# Fitting an antibody to the helices of GimC subunit beta

How does an antibody grip a surface that is oily and polar at once? On this helical site of archaeal GimC subunit beta, methionines and leucines lie among glutamines and charged residues. A binder must cover the greasy patches without burying polar groups that have no partner.

The target sequence: MEENNLEKLTLDYQKVEEQLQALSMQREQFTAQKDELSHAKEQIEGSSGKIYSSVGGAIVEATKEAALEDINEKSELTDMRLTMLKKQIDELKKREQELREKVMSMVNGQKGK

The starting antibody Fv: VH: EVKLEESGGGLVQPGGSMKLSCAASGFTSDAFIIDWVRQSPEKGLEWVAEIIYYGDKTAIHYAESVKGRFTVSRDDSKSSVYLQMNSLRAEDTGIYYCSGYMLFYWGQGTLVTVSA VL: QVVLTQSPGIMSASPGEKVTITCSASSSVSTMYWFQQKPGTSPKLWIYSTSNLASGVPARFRGSGSGTSYSLTISRMEAEDAATYYCQQNDVTTITFGGGTKLEIK

Modelled complex:
Amino acid sequence: MEENNLEKLTLDYQKVEEQLQALSMQREQFTAQKDELSHAKEQIEGSSGKIYSSVGGAIVEATKEAALEDINEKSELTDMRLTMLKKQIDELKKREQELREKVMSMVNGQKGK
Amino acid sequence: EVKLEESGGGLVQPGGSMKLSCAASGFTSDAFIIDWVRQSPEKGLEWVAEIIYYGDKTAIHYAESVKGRFTVSRDDSKSSVYLQMNSLRAEDTGIYYCSGYMLFYWGQGTLVTVSA
Amino acid sequence: QVVLTQSPGIMSASPGEKVTITCSASSSVSTMYWFQQKPGTSPKLWIYSTSNLASGVPARFRGSGSGTSYSLTISRMEAEDAATYYCQQNDVTTITFGGGTKLEIK
């Protein structure tokens, strides 16, 4: 009964760690996307040539204004995703700490007595 | 523990409307991301829409194929997300899934059939 | 939007064979996700961030690739691996999937 409860807590802790790893990698991905969008914006703002974009595998000409508006929309949505991922990660870190403390408490109670 | 359950699918005529529900639990009331994804034999898996919610802010965006016809909404009191589908076409036929944490969690899906 | 093309569309493998499924992107993406789906069930996350196995995925699975070329490999086919596999990307505000690869056991 007490061994089974420790096993369940340990499995719950492992699931939280796996989820934290996955979400942290997503956060890194979207951070890199945000940086790429910022770099693309600088390139377009400094450009005087024709601008092309890919639509369903086709290359189409775009105006500078349309390209910048598209980048700004994508950047804003990416910021929203990053903010949300930060909140989810912070909540999971709190859960991880709670589970770690419970596991350690049960282990110490079994060993030190 | 995140759980997702879709409902509201069925048979509808072209040009008709239908509202799907996604019952979500294990998300906090002040922050979540939900995506709608559909599946058909012809197109396979196709992303439809995403809602991002935190605090008093909400962002929703749509695939081009459904923009202007589909609307996502949320009800905080019921922990539910909705997909309102208007001006339905035969190509909208498929199984509709709601998904959480950017496609990490999936419901079981609800079938939508658009047929004359 | 980024178009993902999976190859092959359908394949069969005998138990113990090495299986490779490819996913080509129409423009460079930073990472790839893979989903497994069996008939009558929803897709399951199988490989995330190109090479990380989701919880419960057997170690015989491997994801790899970069840029426009990604793959899912099974080192030794097992009967339980028969399923449809989808690649997916989300580097921009739109999410796109590959057309799927149906993997059958001989």

All structures and outcomes here are a structural model's predictions, plausible but untested by experiment. H: and L: mark the binder's heavy and light chains, each numbered sequentially, and unprefixed residues belong to the target. Each step starts from the best design so far and is compared with it.

## 1. What does H:Y105N do in CDR-H3?

The substitution is expected to make little difference, so it is dropped. Tyrosine rests against Q19 and hydrogen-bonds to it, while the shorter asparagine makes no lasting contact. That interaction appears dispensable.

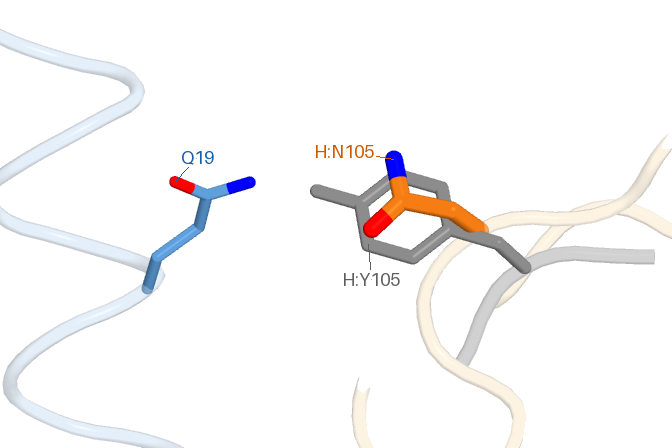
H:Y105N near Q19, with the old side chain gray, the new one orange and target residues blue, as in all the close-ups. Throughout, dashed lines are the polar contacts of just the one model drawn; the description keeps to bonds found in a majority of the models.

## 2. How does H:I33S fare in CDR-H1?

It is expected to help, and it is carried forward. Both isoleucine and serine touch M84, while L:D91 loses its hydrogen bonds to Q29 and Q33. The contacts don't explain the gain, though a smaller side chain may fit more easily beside M84.

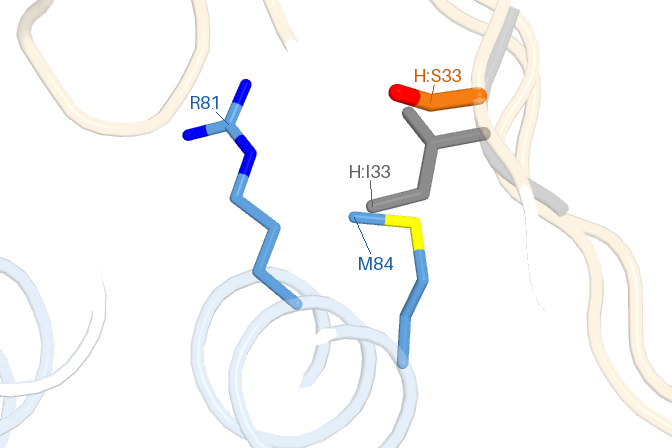
H:I33S beside R81 and M84.

## 3. What about L:N52L in CDR-L2?

Predicted binding stays about level, and asparagine remains. Leucine seems a natural partner for the oily M25, but asparagine already lies against it, and L:Y48 loses its own contact with that methionine.

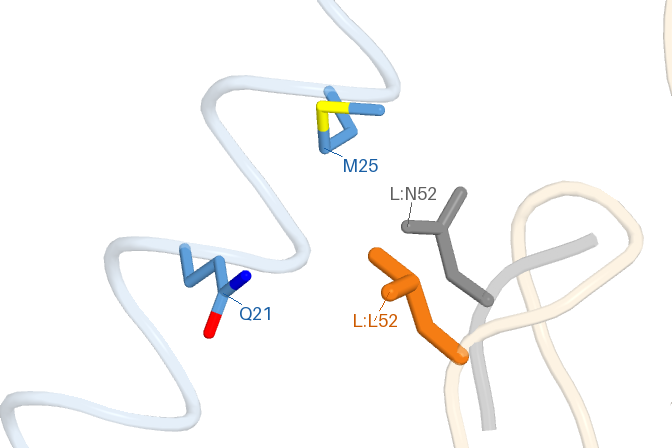
L:N52L beside Q21 and M25.

## 4. What follows from H:Y54F + L:S27G?

The pair is expected to bind much as before and is set aside. In CDR-H2, phenylalanine covers M80, T83, M84 and K87 just as tyrosine does, suggesting that the hydroxyl adds little. In CDR-L1, glycine gives up only a faint contact with S54.

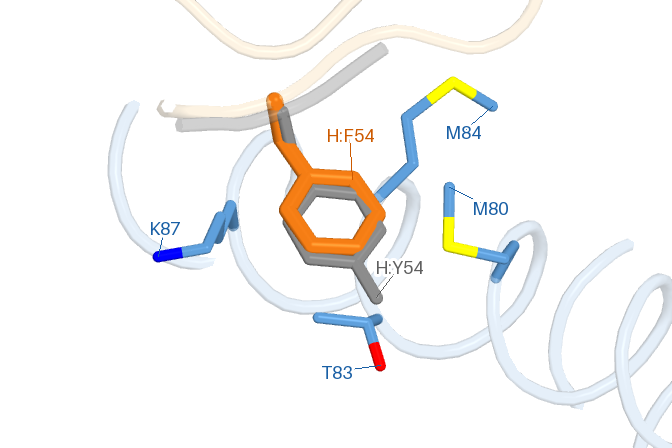
H:Y54F with M80, T83, M84 and K87.

## 5. How does CDR-H1 take H:S29F + H:S33V?

This is a poorer predicted binder, so both serines stay. H:S29 grazes K87, Q88 and E91, whereas phenylalanine finds no stable partner. Valine still meets M84, but the framework residue H:H61 loses its hydrogen bond to R81. Branching at H:33 may be unwelcome, although either substitution could be responsible.

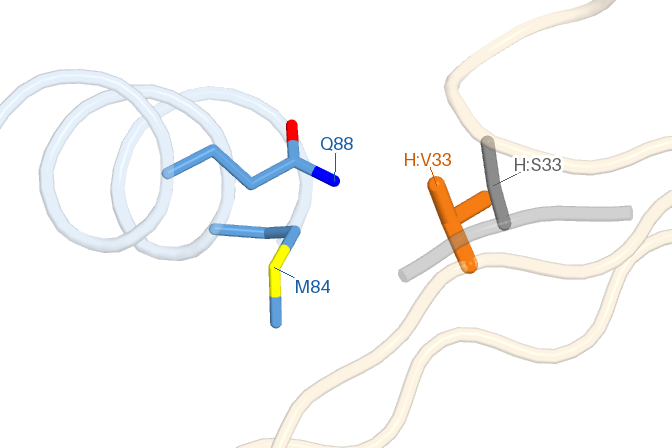
H:S33V beside M84 and Q88.

## 6. What happens with H:F104T + L:S30T?

No real change is expected, and neither is kept. In CDR-H3, threonine only skims Q26, where phenylalanine lies against both A22 and Q26. L:T30 in CDR-L1 stays peripheral, brushing Q33 and E36. The ring at H:104 seems not to be essential.

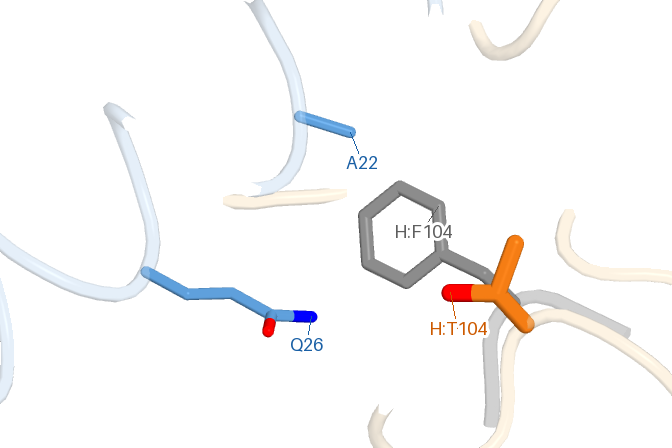
H:F104T near A22 and Q26.

## 7. Does H:A31M + H:F104L change the picture?

The pair is expected to hurt and is discarded. Methionine keeps alanine's contacts with M84 and K87 and its backbone hydrogen bond to Q88, and also reaches T83. Leucine holds A22 but releases Q26. Elsewhere, the hydrogen bonds from H:H61 to R81 and L:N90 to Q29 disappear. Since H:104 tolerates threonine in step 6, crowding at H:31 is a reasonable suspect.

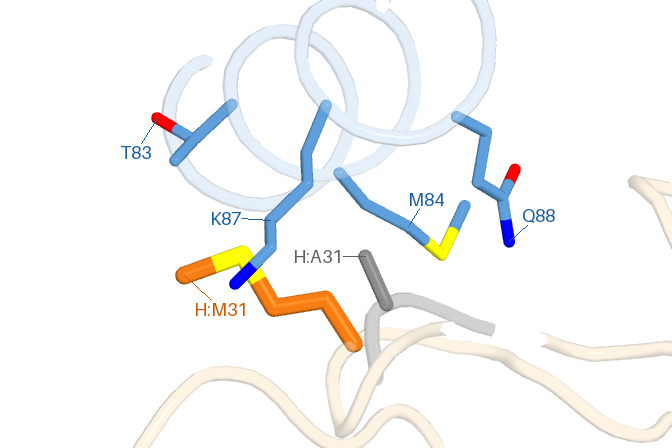
H:A31M with T83, M84, K87 and Q88.

## 8. Where does H:T58L + L:S55R lead?

It yields what is expected to be a weaker binder, and is not adopted. H:58 in CDR-H2 hardly reaches M80 with either side chain. In CDR-L2, arginine replaces serine's hydrogen bond to E18 with a backbone one and lies against E18 and K15. It forms no salt bridge, and its positive charge may sit poorly beside the lysine.

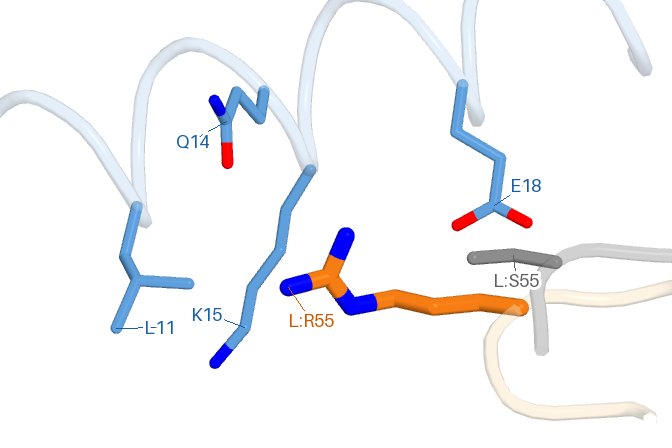
L:S55R with L11, Q14, K15 and E18.

## 9. What comes of H:A59N + L:Y33M?

The result is a poorer predicted binder, so the best design so far stands. In CDR-H2, asparagine touches M80 as alanine does, but brings a polar amide to an oily neighbor. In CDR-L1, methionine loses tyrosine's packing and hydrogen bond with Q29, and L:T31 lets go of Q29 too. Either change could account for the decline.

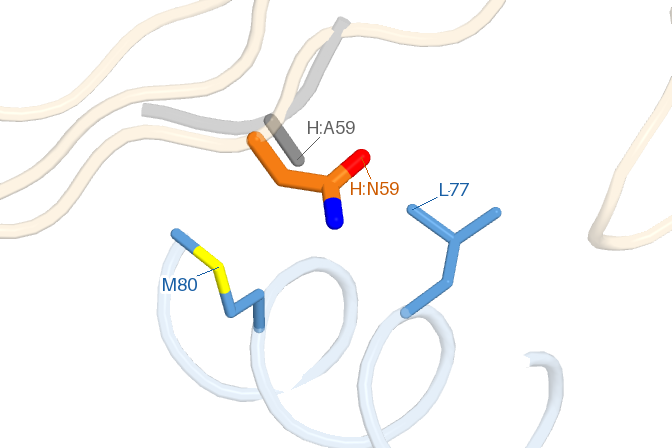
H:A59N beside L77 and M80.

## 10. How does CDR-H2 respond to H:I52E + H:Y54K?

These substitutions are expected to hurt badly and are rejected. Isoleucine sits against R81 and M84; glutamate instead touches L77 and forms a salt bridge with R81. Lysine retains only T83 from tyrosine's spread over M80, T83, M84 and K87, and H:H61 loses its bond to R81. The new salt bridge probably cannot repay the lost nonpolar cover on the methionines.

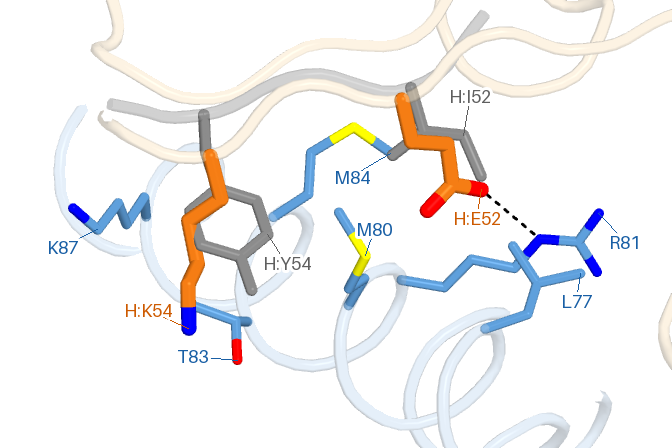
H:I52E + H:Y54K with L77, M80, R81, T83, M84 and K87.

## 11. What is the effect of H:M102A + L:T31L?

Together they make a better predicted binder, which becomes the best design so far. In CDR-H3, methionine contacts Q26, F30, M84 and L85, while alanine merely grazes L23 and Q26. In CDR-L1, leucine keeps threonine's contact with Q29 and extends to M25, a good nonpolar match. Removing bulk may let the loops settle differently, but the two contributions cannot be separated.

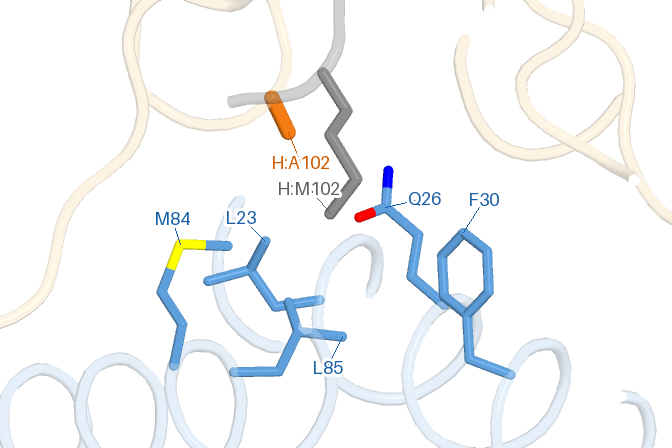
H:M102A with L23, Q26, F30, M84 and L85.

## 12. How does H:I52E + L:D91Y turn out?

A weaker binder is expected, and the pair is left behind. Glutamate again pairs with R81, this time keeping contact with M84, and again H:H61 loses its bond to R81. In CDR-L3, tyrosine leans on Q33 in place of aspartate's hydrogen bonds to Q29 and Q33. H:I52E is the common thread with step 10, suggesting that charge suits this spot poorly, though it is never tested alone.

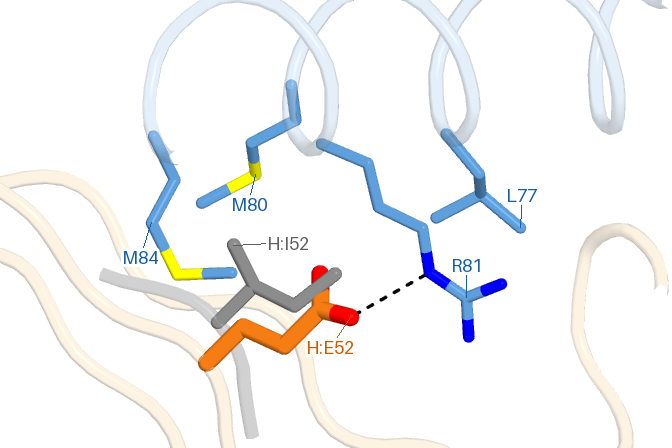
H:I52E with L77, M80, R81 and M84.

## 13. What does L:S30R + L:T93S bring?

The predicted effect is about neutral, so neither is retained. Arginine keeps serine's contact with Q29, reaches A32 and forms a salt bridge with E36. In CDR-L3, serine loosens threonine's hold on K74. The changes may cancel, or a salt bridge at the site's edge may be worth little in water.

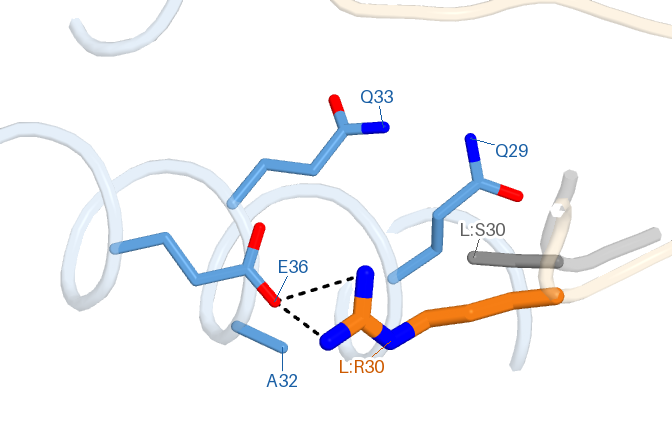
L:S30R with Q29, A32, Q33 and E36.

## 14. What does L:Y48R do in the framework?

It is expected to hurt, and tyrosine stays. The ring lies across E18, Q21 and A22. Arginine keeps A22 and hydrogen-bonds to Q21, but loses E18 despite its opposite charge, and L:L31 slips off M25. A broad ring appears to support this region better than a flexible, charged chain.

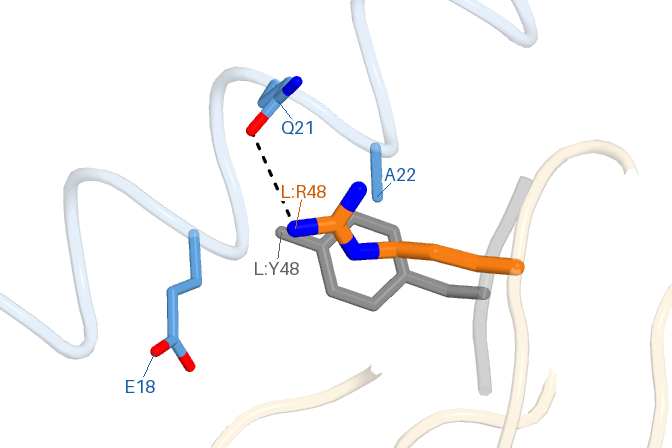
L:Y48R with E18, Q21 and A22.

## 15. How does H:Y54H + L:N90Y fare?

This design is expected to be a stronger binder, and both substitutions are carried forward. Histidine keeps a ring against M80, T83 and K87 but gives up M84. In CDR-L3, asparagine offers a hydrogen bond to Q29; tyrosine bonds to Q29 through backbone and also settles against Q26 and F30. That aromatic packing is a plausible source of the gain, though neither substitution is isolated.

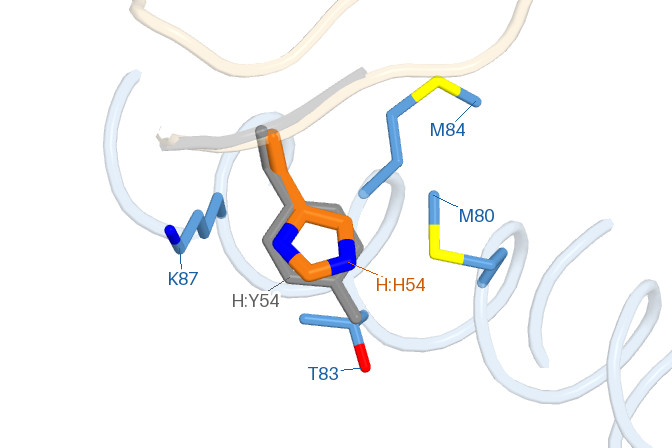
H:Y54H with M80, T83, M84 and K87.

## 16. What about H:F32Y in CDR-H1?

The added hydroxyl is expected to leave binding essentially unchanged, and it is not kept. Both rings only brush M84 and Q88. H:H54 gains contact with M84, while H:Y101 loses Q88.

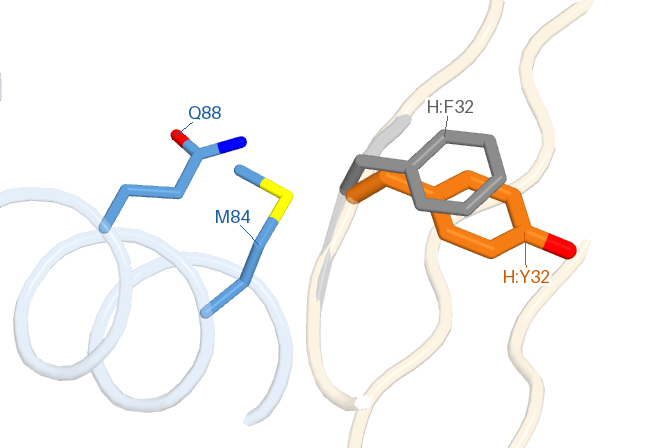
H:F32Y near M84 and Q88.

## 17. What happens with H:T28S + H:F32Y?

Predicted binding is comparable, and the best design so far is unchanged. Serine hydrogen-bonds to E91, which threonine scarcely reaches, while H:Y32 remains marginal. H:Y101 loses Q19 and L92, perhaps offsetting any benefit from the new bond.

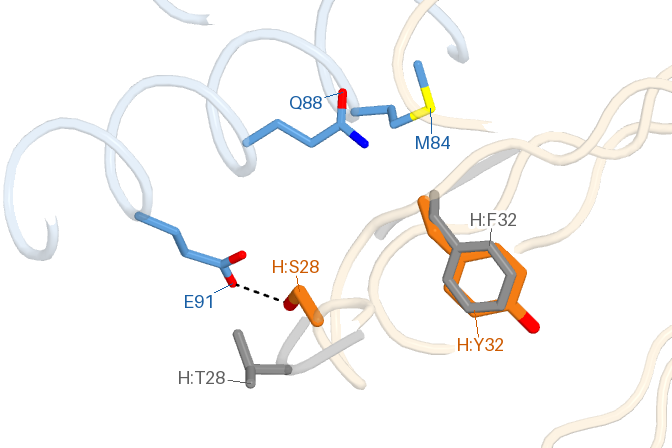
H:T28S + H:F32Y near M84, Q88 and E91.

## 18. What comes of H:S29F + H:F32Y?

The pair is expected neither to help nor to hurt, and is dropped. Phenylalanine loses serine's slight contact with E91, and H:Y32 again only skims M84 and Q88. Tolerance of H:S29F here points toward H:S33V as the problem in step 5, although the surrounding design differs.

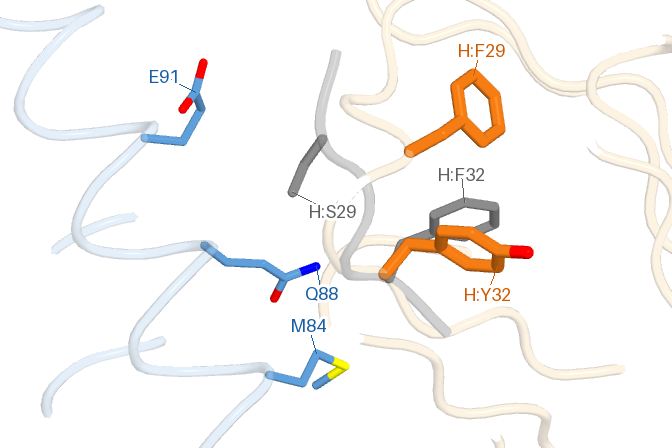
H:S29F + H:F32Y near M84, Q88 and E91.

## What this target wants from a binder

The best design overall comes from step 15 and carries H:I33S + H:Y54H + H:M102A + L:T31L + L:N90Y. It is a far better predicted binder than the starting antibody, with a confidently modelled interface.

Its sequence: VH: EVKLEESGGGLVQPGGSMKLSCAASGFTSDAFSIDWVRQSPEKGLEWVAEIIYHGDKTAIHYAESVKGRFTVSRDDSKSSVYLQMNSLRAEDTGIYYCSGYALFYWGQGTLVTVSA VL: QVVLTQSPGIMSASPGEKVTITCSASSSVSLMYWFQQKPGTSPKLWIYSTSNLASGVPARFRGSGSGTSYSLTISRMEAEDAATYYCQQYDVTTITFGGGTKLEIK

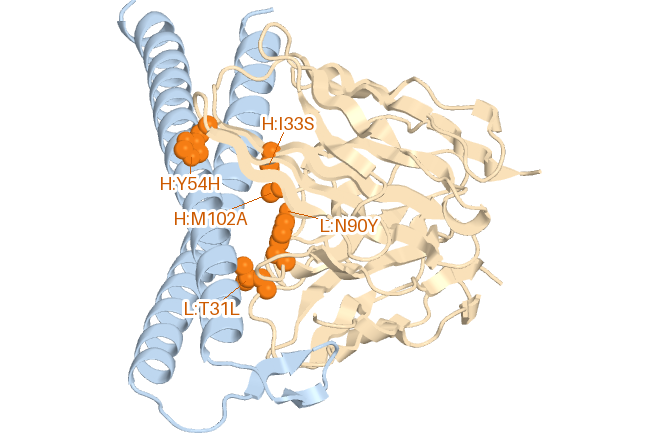
The whole final complex, with the target pale blue, the binder pale orange and side chains that differ from the start as orange spheres.

Around M80 and M84, the predictions favor nonpolar H:I52, a ring at H:54 and small residues at H:31, H:33 and H:59. H:E50 supplies a salt bridge to R81, and H:D30 another to K87.

Along the stretch from E18 to F30, they favor broad, uncharged side chains: L:Y48 over E18, Q21 and A22, L:L31 against M25, and L:Y90 against Q26 and F30, with L:Y33 hydrogen-bonding to Q26. H:Y101 spans Q19, L23, Q88 and L92 beside a small H:A102. Several of these preferences rest on paired substitutions and remain tentative.

The predictions argue against replacing the packing residues at H:52, H:54 or L:48 with charged ones, and more tentatively against extra bulk at H:31 or H:33 and arginine beside K15. New polar contacts at the rim, with E36 or E91, bring no clear predicted gain.